Scientist: What is the target?

Colleague: It is the winged helix-turn-helix domain-containing protein from bacteria, possibly just one domain of it. The site is mostly helical, with adjoining loops, and mixes acidic and hydrophobic side chains.

Scientist: The target sequence is MKKTDFIVQDLLSKIYQGAYNLNKLPNQRKLASSYKVSRFTIQKAIADLVDMGIISTIQGSGIFINKKALKIH

The starting nanobody is QVQLVETGGGLVQAGGSLRLSCAASGSTSGINFMGWFRQAPGKEREFVATIRVSDGRTYYADSVKGRFTISRDNGKNMVYLQMHSLKPEDTAIYYCAAFIGESYRGYRGGPYWGQGTQVTVSS

Predicted structure:
């Protein structure tokens, strides 16, 4: 299993479990440190989540969970 | 607008199998991923499995790996969840989701959800 696949799966689980306050993820550097992977591997995982519409990246501000993605109804 | 309809839920004994189906209709051209989530009473909604439309790449929650398989019909907006070795802990309402990614111009993202189908696993 690719490291990117694990990170996408783990982040999806955590996002929907409500693990991130203010709907904001740690920055890519912190994520790379936490998962013990390269920044490149994190960038690929983030790109998949962006493609899903679950998160957005805002230059200079960070990685945010789209509120629409969290609505159950 | 995308509409999702789940079918295939029901009551099954532990160790049993079920196959869930989801049909997407409406403005489906922007769907990037389809998937399954579930919610048990008193718990938050949990990611189960997703599949990328373009290449069939799959993602699974750890709790279902090796037991559940997500698949998709090419050319149809149908997604399936084959569930084996079911456990009482799998009891939940299972929701189909369709994701429209940032790469599809004019959409902001966020999944569309079905109404859900109940899966009950008795011991």
């Amino acid at each position: 299993m690719k490291k990117t696949d694990f990170i996408v799966q783990d982040l999806l689980s955590k996002i929907y479990q409500g693990a991130y306050n203010l709907n904001k993820l740690p920055n890519q550097r912190k994520l790379a440190s936490s998962y013990k992977v390269s920044r490149f591997t994190i960038q690929k995982a983030i790109a998949d989540l962006v493609d899903m519409g679950i998160i957005s990246t805002i230059q200079g501000s960070g990685i945010f969970i789209n509120k629409k993605a969290l609505k159950i109804h | 607008q995308v509409q999702l309809v789940e079918t295939g839920g029901g009551l099954v004994q532990a160790g049993g199998s079920l196959r869930l189906s989801c049909a997407a209709s409406g403005s489906t051209s922007g769907i990037n991923f389809m998937g399954w989530f579930r919610q048990a009473p008193g718990k938050e909604r949990e990611f189960v499995a997703t599949i990328r439309v373009s290449d069939g790449r799959t993602y699974y929650a750890d709790s279902v790996k090796g037991r559940f398989t997500i698949s998709r019909d090419n050319g149809k907006n149908m997604v399936y969840l084959q569930m084996h070795s079911l456990k009482p802990e799998d009891t939940a309402i299972y929701y189909c989701a369709a994701f429209i990614g940032e790469s599809y111009r004019g959409y902001r993202g966020g999944p569309y959800w079905g109404q859900g189908t109940q899966v009950t696993v008795s011991s």

I number each chain sequentially, without an antibody scheme. How firm is the evidence?

Colleague: The structures and binding effects are all computed estimates, untested by experiment. Each mutant is built on the running best and compared with it. Edited residues belong to the binder, and the residues they touch belong to the target.

Scientist: Take Arg57 to Met with Phe99 to Leu. Arg57, in CDR2, forms salt bridges with Asp5 and Asp48, though it lies near the positive Lys2. Phe99, in CDR3, rests against Met52 and Ile54.

Colleague: That mutant scores below the start, with no reliable placement on the target. Methionine cannot make salt bridges, which may be the cost, but the edits aren't separated.

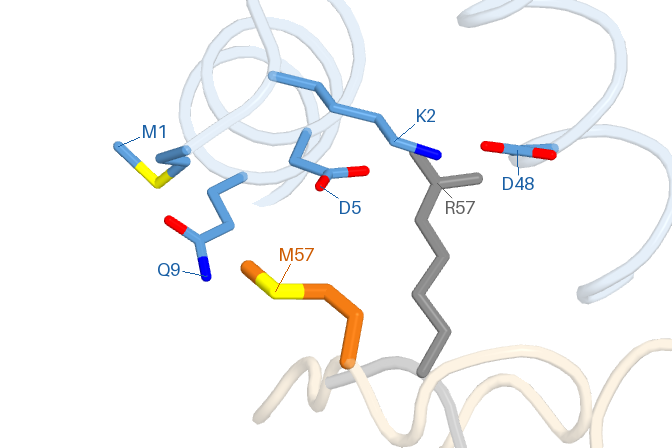
Arg57 to Met near target Lys2, Asp5 and Asp48, with the old side chain gray, the new one orange and target residues blue. Here and below, any dashes link polar atoms that lie close in one sampled model; the description keeps to bonds found in a majority of the models.

Scientist: What about Asn32 to Ser and Gly109 to Leu? Asn32, in CDR1, hydrogen-bonds to the backbone of Asp51, while Gly109, in CDR3, grazes Lys68.

Colleague: It scores about level with the start, which stays the running best. Ser32 makes the same hydrogen bond and Leu109 finds no lasting partner, so little seems to change.

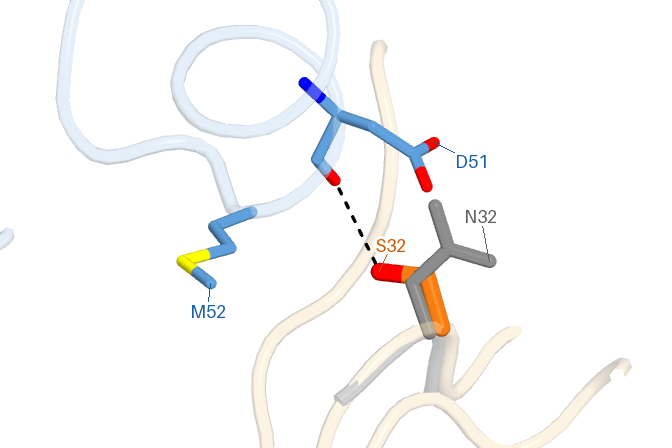
Asn32 to Ser beside target Asp51 and Met52.

Scientist: Tyr59 to Ser, with Gly110 to Ala? Tyr59, in CDR2, lies against Asp5, Val8, Gln9 and Met52 and hydrogen-bonds to Asp48. Gly110 brushes Lys68 and Ala69.

Colleague: The pair scores below the start, and the binding position becomes uncertain. Serine is probably too small to cover the surface the ring did.

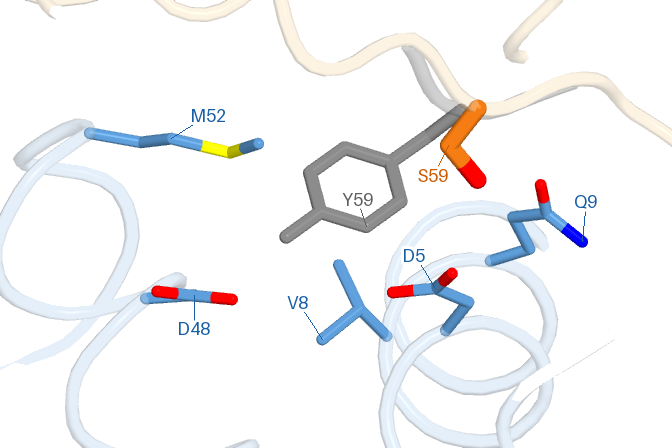
Tyr59 to Ser, overlaid on the earlier pose, with target Asp5, Val8, Gln9, Asp48 and Met52.

Scientist: Suppose we make Asn32 to Gly and Phe99 to Ile, at the contacts with Asp51 and with Met52 and Ile54.

Colleague: That scores far below the start, without a dependable pose. Glycine may loosen CDR1, and isoleucine, which branches next to the backbone, may fit poorly against target Met52.

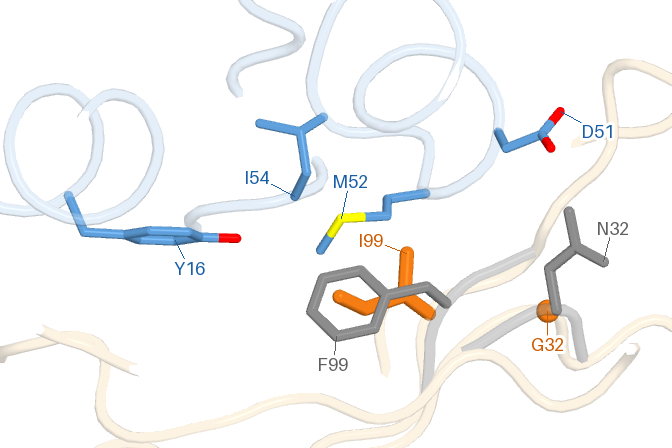
Phe99 to Ile and Asn32 to Gly near target Asp51, Met52 and Ile54.

Scientist: And Phe33 to Met with Phe99 to Ala? Phe33, in CDR1, leans on Asp51 and Met52, so both rings meet that methionine.

Colleague: This mutant scores far below the start and has no settled docking. Removing both rings plausibly leaves too little hydrophobic cover for target Met52.

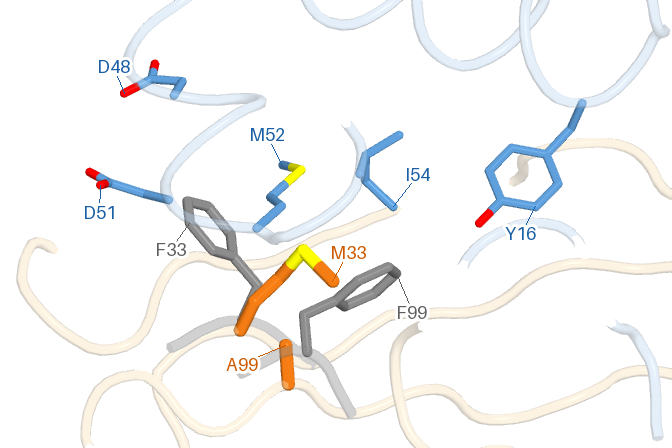
Phe33 to Met and Phe99 to Ala, overlaid on the earlier pose, around target Asp51, Met52 and Ile54.

Scientist: Consider Thr50 to Tyr, Tyr59 to Asp, Ile100 to Leu and Gly110 to Tyr. Tyr59 covers the helix around Val8. The others touch lightly: Thr50 at Leu12 and Met52, Ile100 at Asp51 through Gly53, and Gly110 at Lys68 and Ala69.

Colleague: Together they score far below the start, and no convincing complex emerges. Asp59 would bring negative charge near target Asp5 and Asp48, and the new tyrosines could crowd the interface.

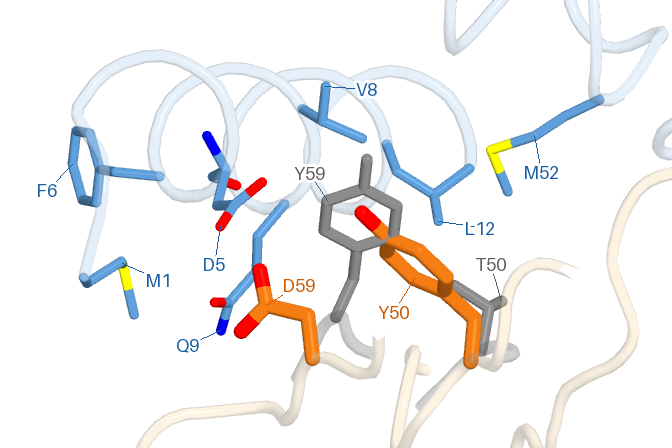
Tyr59 to Asp and Thr50 to Tyr near target Asp5, Val8, Gln9, Leu12 and Met52.

Scientist: How about Asn32 to Pro, Val53 to Leu, Phe99 to Leu and Ile100 to Ala? Binder Val53 has no regular partner, and the rest sit along the target stretch from Asp51 to Ile54.

Colleague: This one scores far above the start and becomes the running best. Ala100 makes a backbone-to-backbone hydrogen bond with Met52, and Leu99 still packs against that residue. Pro32 only skims Asp51, and Leu53 stays free. Phe33 adds packing on Asp48, and Arg57 on Asp5. Smaller CDR3 side chains may let the backbones approach, though no edit can be credited alone.

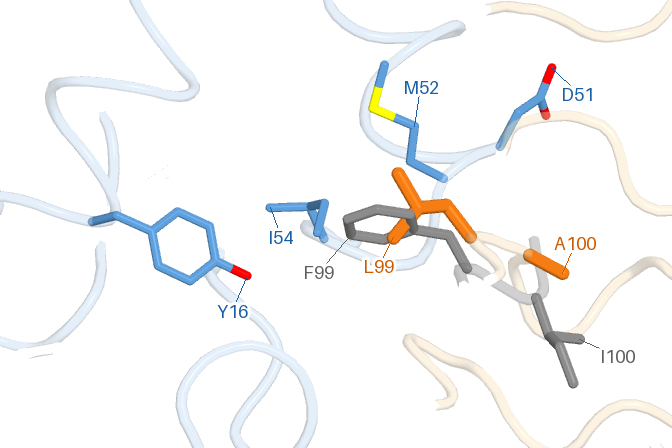
Phe99 to Leu and Ile100 to Ala beside target Asp51, Met52 and Ile54.

Scientist: From there, Leu99 to Val and Arg108 to Val? Leu99 sits on Met52, and Arg108, also in CDR3, just reaches Lys68.

Colleague: The mutant scores far below the running best and cannot be placed with confidence. Valine's shorter, branched shape may suit target Met52 less well, although losing the arginine could also matter.

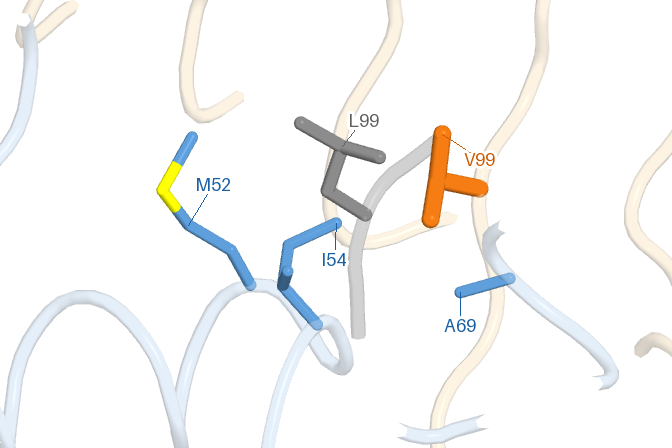
Leu99 to Val near target Met52, Ile54 and Ala69.

Scientist: Take Phe33 to Lys, Arg52 to His, Leu99 to Tyr and Arg108 to Tyr. Phe33 covers Asp48, Asp51 and Met52, and binder Arg52, in CDR2, pairs with Asp48. Leu99 meets Met52, and Arg108 brushes Lys68.

Colleague: It scores far below the running best, its pose unresolved. Lysine might look suited to the aspartates, but it replaces a flat packing surface. Histidine is also a shorter, mostly neutral substitute for arginine. Either could contribute.

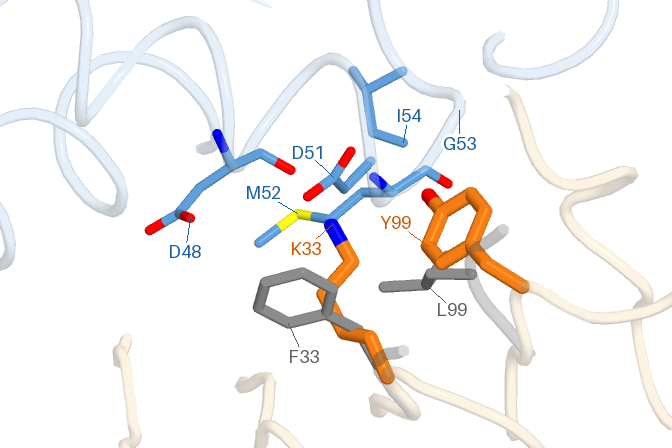
Phe33 to Lys and Leu99 to Tyr, overlaid on the earlier pose, with target Asp48, Asp51, Met52 and Ile54.

Scientist: What happens with Asp55 to Ser in CDR2 and Ser103 to Ala in CDR3? Neither residue touches the target consistently.

Colleague: They score above the running best and are carried forward. Neither new residue makes steady contact, but binder Arg52 gains a salt bridge with Asp51 and framework Arg45 packs against Lys71, while Arg57 stops packing on Asp5. Removing a negative charge near an acidic surface may help indirectly.

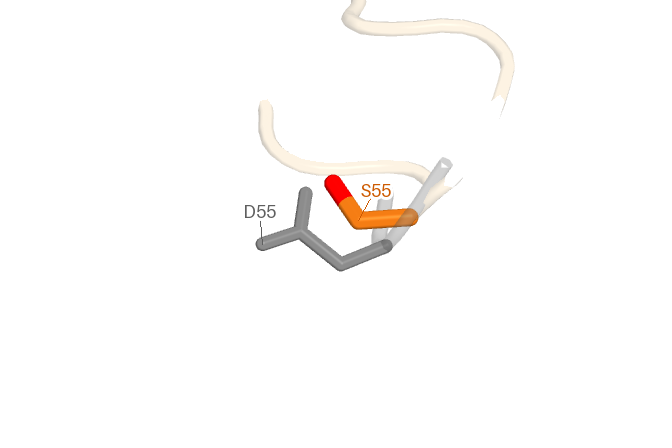
Asp55 to Ser, with no target residue close enough to draw.

Scientist: What of Leu99 to Phe and Ala100 to Ile, the starting residues? At present one packs on Met52 and the other bonds to its backbone.

Colleague: That reversal scores far below the running best. Phe99 regains Ile54, but Ile100 only grazes Met52, without the backbone bond, and Arg45 leaves Lys71. This isolates the pair, suggesting that close backbone approach matters more here than extra hydrophobic bulk.

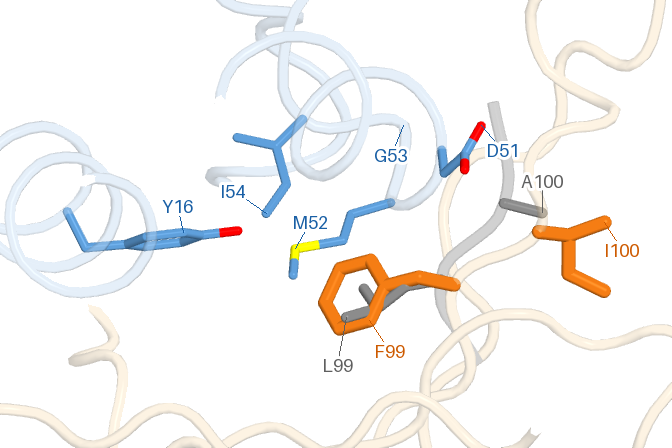
Leu99 to Phe and Ala100 to Ile beside target Asp51, Met52 and Ile54.

Scientist: And Pro32 to Ile with Pro111 to Arg? Pro32 skims Asp51, and Pro111, in CDR3, rests on Lys68 and Ala69.

Colleague: The result scores far below the running best, and the nanobody docks differently. Arg111 hydrogen-bonds to Asn23 and the Ile15 backbone and lies against Tyr16 and Gly18, while Ile32 has no stable contact. A long, charged side chain may not fit where the compact proline sat.

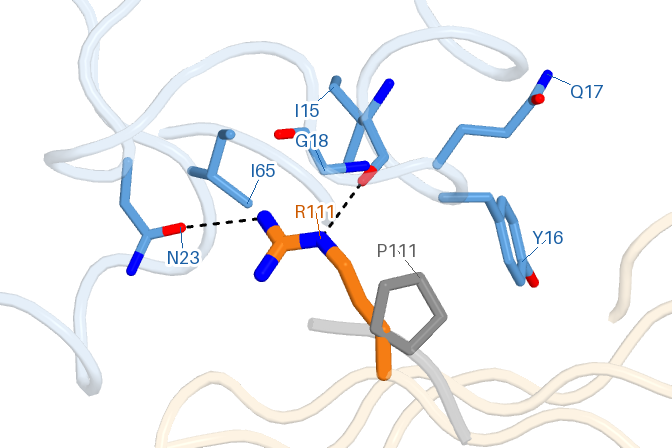
Pro111 to Arg, with the earlier binder overlaid on this mutant's pose, near target Ile15, Tyr16, Gly18 and Asn23.

Scientist: Arg52 to Leu and Gly109 to Pro? That arginine bridges to Asp48 and Asp51, and Gly109 lightly touches Lys68.

Colleague: This mutant scores below the running best. Pro109 gains a backbone hydrogen bond to Lys68, but binder Leu52 loses hold of the target. The lost salt bridges probably outweigh the new bond.

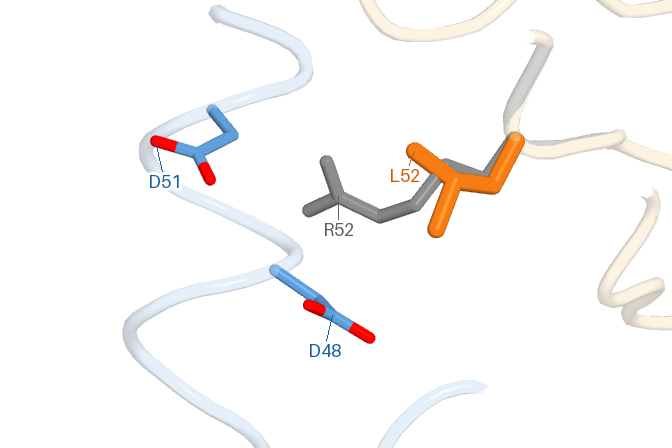
Arg52 to Leu opposite target Asp48 and Asp51.

Scientist: Consider Phe33 to Ile and Leu99 to Glu. Both old residues press on Met52, and Phe33 also on Asp48 and Asp51.

Colleague: They score far below the running best, leaving the binding mode unclear. Glutamate would put a charge against a hydrophobic residue near acidic ones, and isoleucine lacks the ring's broad face.

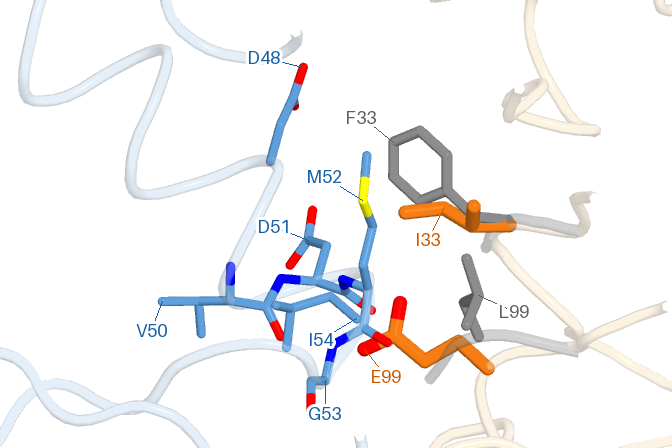
Phe33 to Ile and Leu99 to Glu, overlaid on the earlier pose, around target Asp48, Asp51, Met52 and Ile54.

Scientist: What about Leu99 to Val, at the Met52 contact, this time with Gly109 to Thr, at the light Lys68 contact?

Colleague: It scores far below the running best. Val99 still meets Met52, Thr109 has no steady partner, and Arg108 gains a salt bridge with Asp51. However, Ala100 and Gly101 lose their backbone bonds to Met52 and Asp51, and Phe33 slips off Asp48. Valine may disturb how CDR3 lies, which would fit both mutants carrying it.

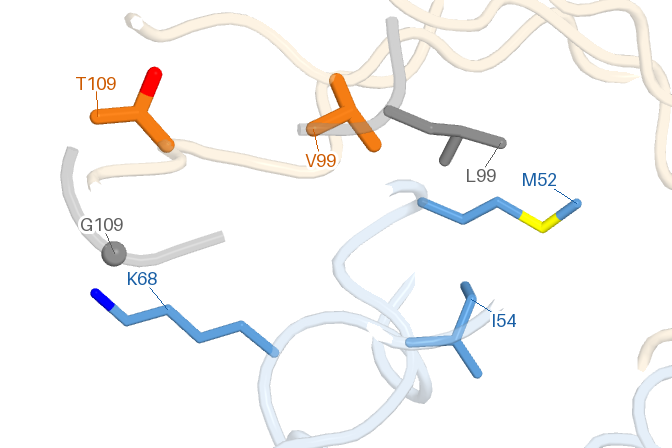
Leu99 to Val and Gly109 to Thr near target Met52, Ile54 and Lys68.

Scientist: Take Tyr59 to Asn and Gly101 to Glu. Tyr59 spans Asp5, Val8, Gln9, Asp48 and Met52, while Gly101 pairs its backbone with that of Asp51.

Colleague: The combination scores far below the running best. Asn59 retains only Gln9. Glu101 keeps the backbone bond and packs against Val50, but brings its negative charge close to Asp51. Lost packing and repulsion are both likely costs.

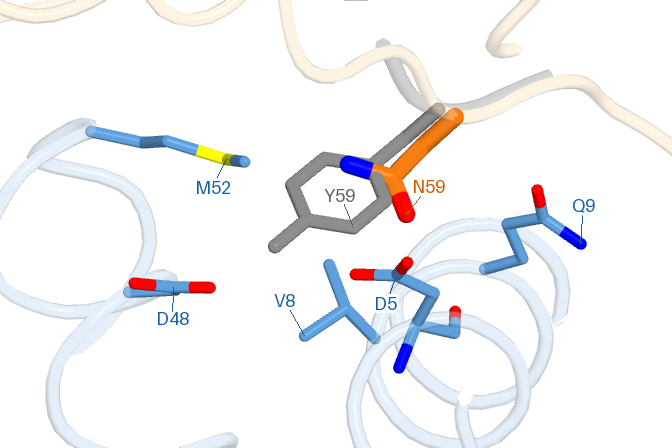
Tyr59 to Asn with target Asp5, Val8, Gln9, Asp48 and Met52.

Scientist: And Phe33 to Ala with Leu99 to Pro, again the residues flanking target Met52?

Colleague: That scores far below the running best, with no trustworthy arrangement of the complex. Alanine removes most of the packing surface, and proline may bend CDR3 just before its backbone bonds.

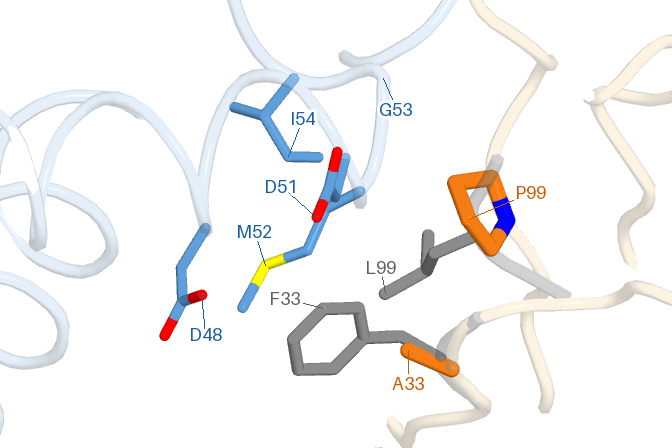
Phe33 to Ala and Leu99 to Pro, overlaid on the earlier pose, around target Asp48, Asp51, Met52 and Ile54.

Scientist: How about Tyr59 to His and Tyr112 to Gly? Tyr59 packs from Asp5 across to Met52 and bonds to Asp48. Tyr112, in CDR3, has no lasting contact.

Colleague: This mutant scores above the running best and replaces it. His59 gives up Asp48 and Met52 but hydrogen-bonds to Asp5 and still packs on Asp5, Val8 and Gln9. Framework Phe47 picks up Gln9 and Ser13. Histidine keeps a flat ring, unlike serine, aspartate or asparagine, which may explain the difference. Gly112 makes no steady contact, though an indirect contribution is possible.

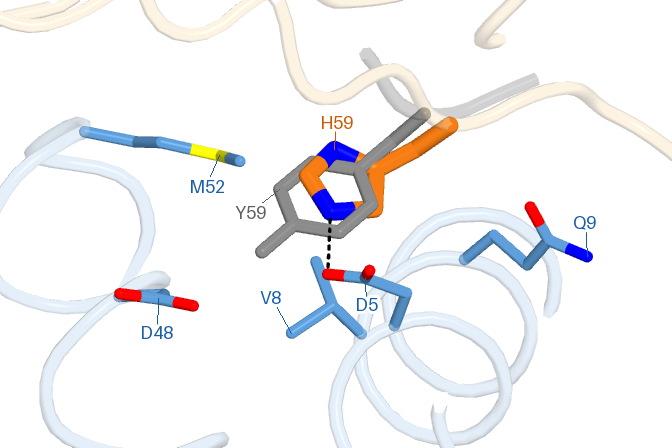
Tyr59 to His with target Asp5, Val8, Gln9, Asp48 and Met52.

Scientist: Which design is best overall?

Colleague: That last one, which scores far above the start and has a confidently predicted interface. It carries Pro32, Leu53, Ser55, His59, Leu99, Ala100, Ala103 and Gly112.

Its sequence is QVQLVETGGGLVQAGGSLRLSCAASGSTSGIPFMGWFRQAPGKEREFVATIRLSSGRTHYADSVKGRFTISRDNGKNMVYLQMHSLKPEDTAIYYCAALAGEAYRGYRGGPGWGQGTQVTVSS

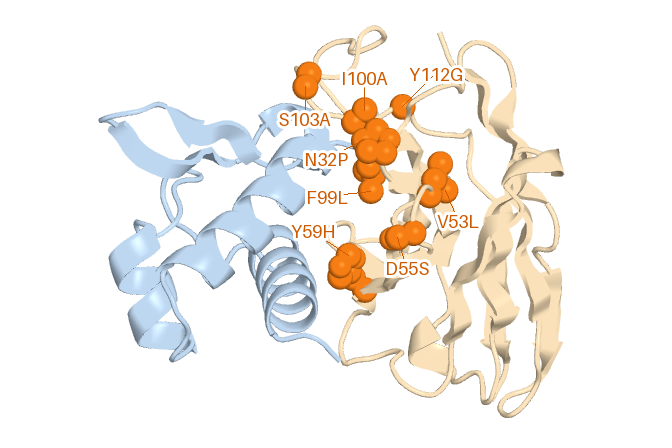
The final complex, with the target pale blue, the binder pale orange and side chains that differ from the start as orange spheres.

Scientist: So what does this target want from a binder?

Colleague: The predictions favor a close fit around target Asp51 and Met52, with binder Phe33 and Leu99 supplying hydrophobic packing and the small Ala100 and Gly101 pairing backbone to backbone. They favor positive charge at binder positions 52 and 57, facing Asp48, Asp51 and Asp5, and a hydrogen-bonding ring at 59 against Asp5, Val8 and Gln9.

Compact Pro111 suits target Ala69. The framework contributes too, though no edit probes it: Phe37 and Phe47 cover target Tyr16, while Arg45, Tyr95 and Trp113 meet the tail around Ile72.

Most edits came in groups, so the cautions are inferences. The predictions favor avoiding acidic side chains near the target's aspartates, loss of the ring at 33 or 59, and the bulky pairing of Phe99 with Ile100. At 99, they also disfavor tiny, charged or beta-branched residues and proline.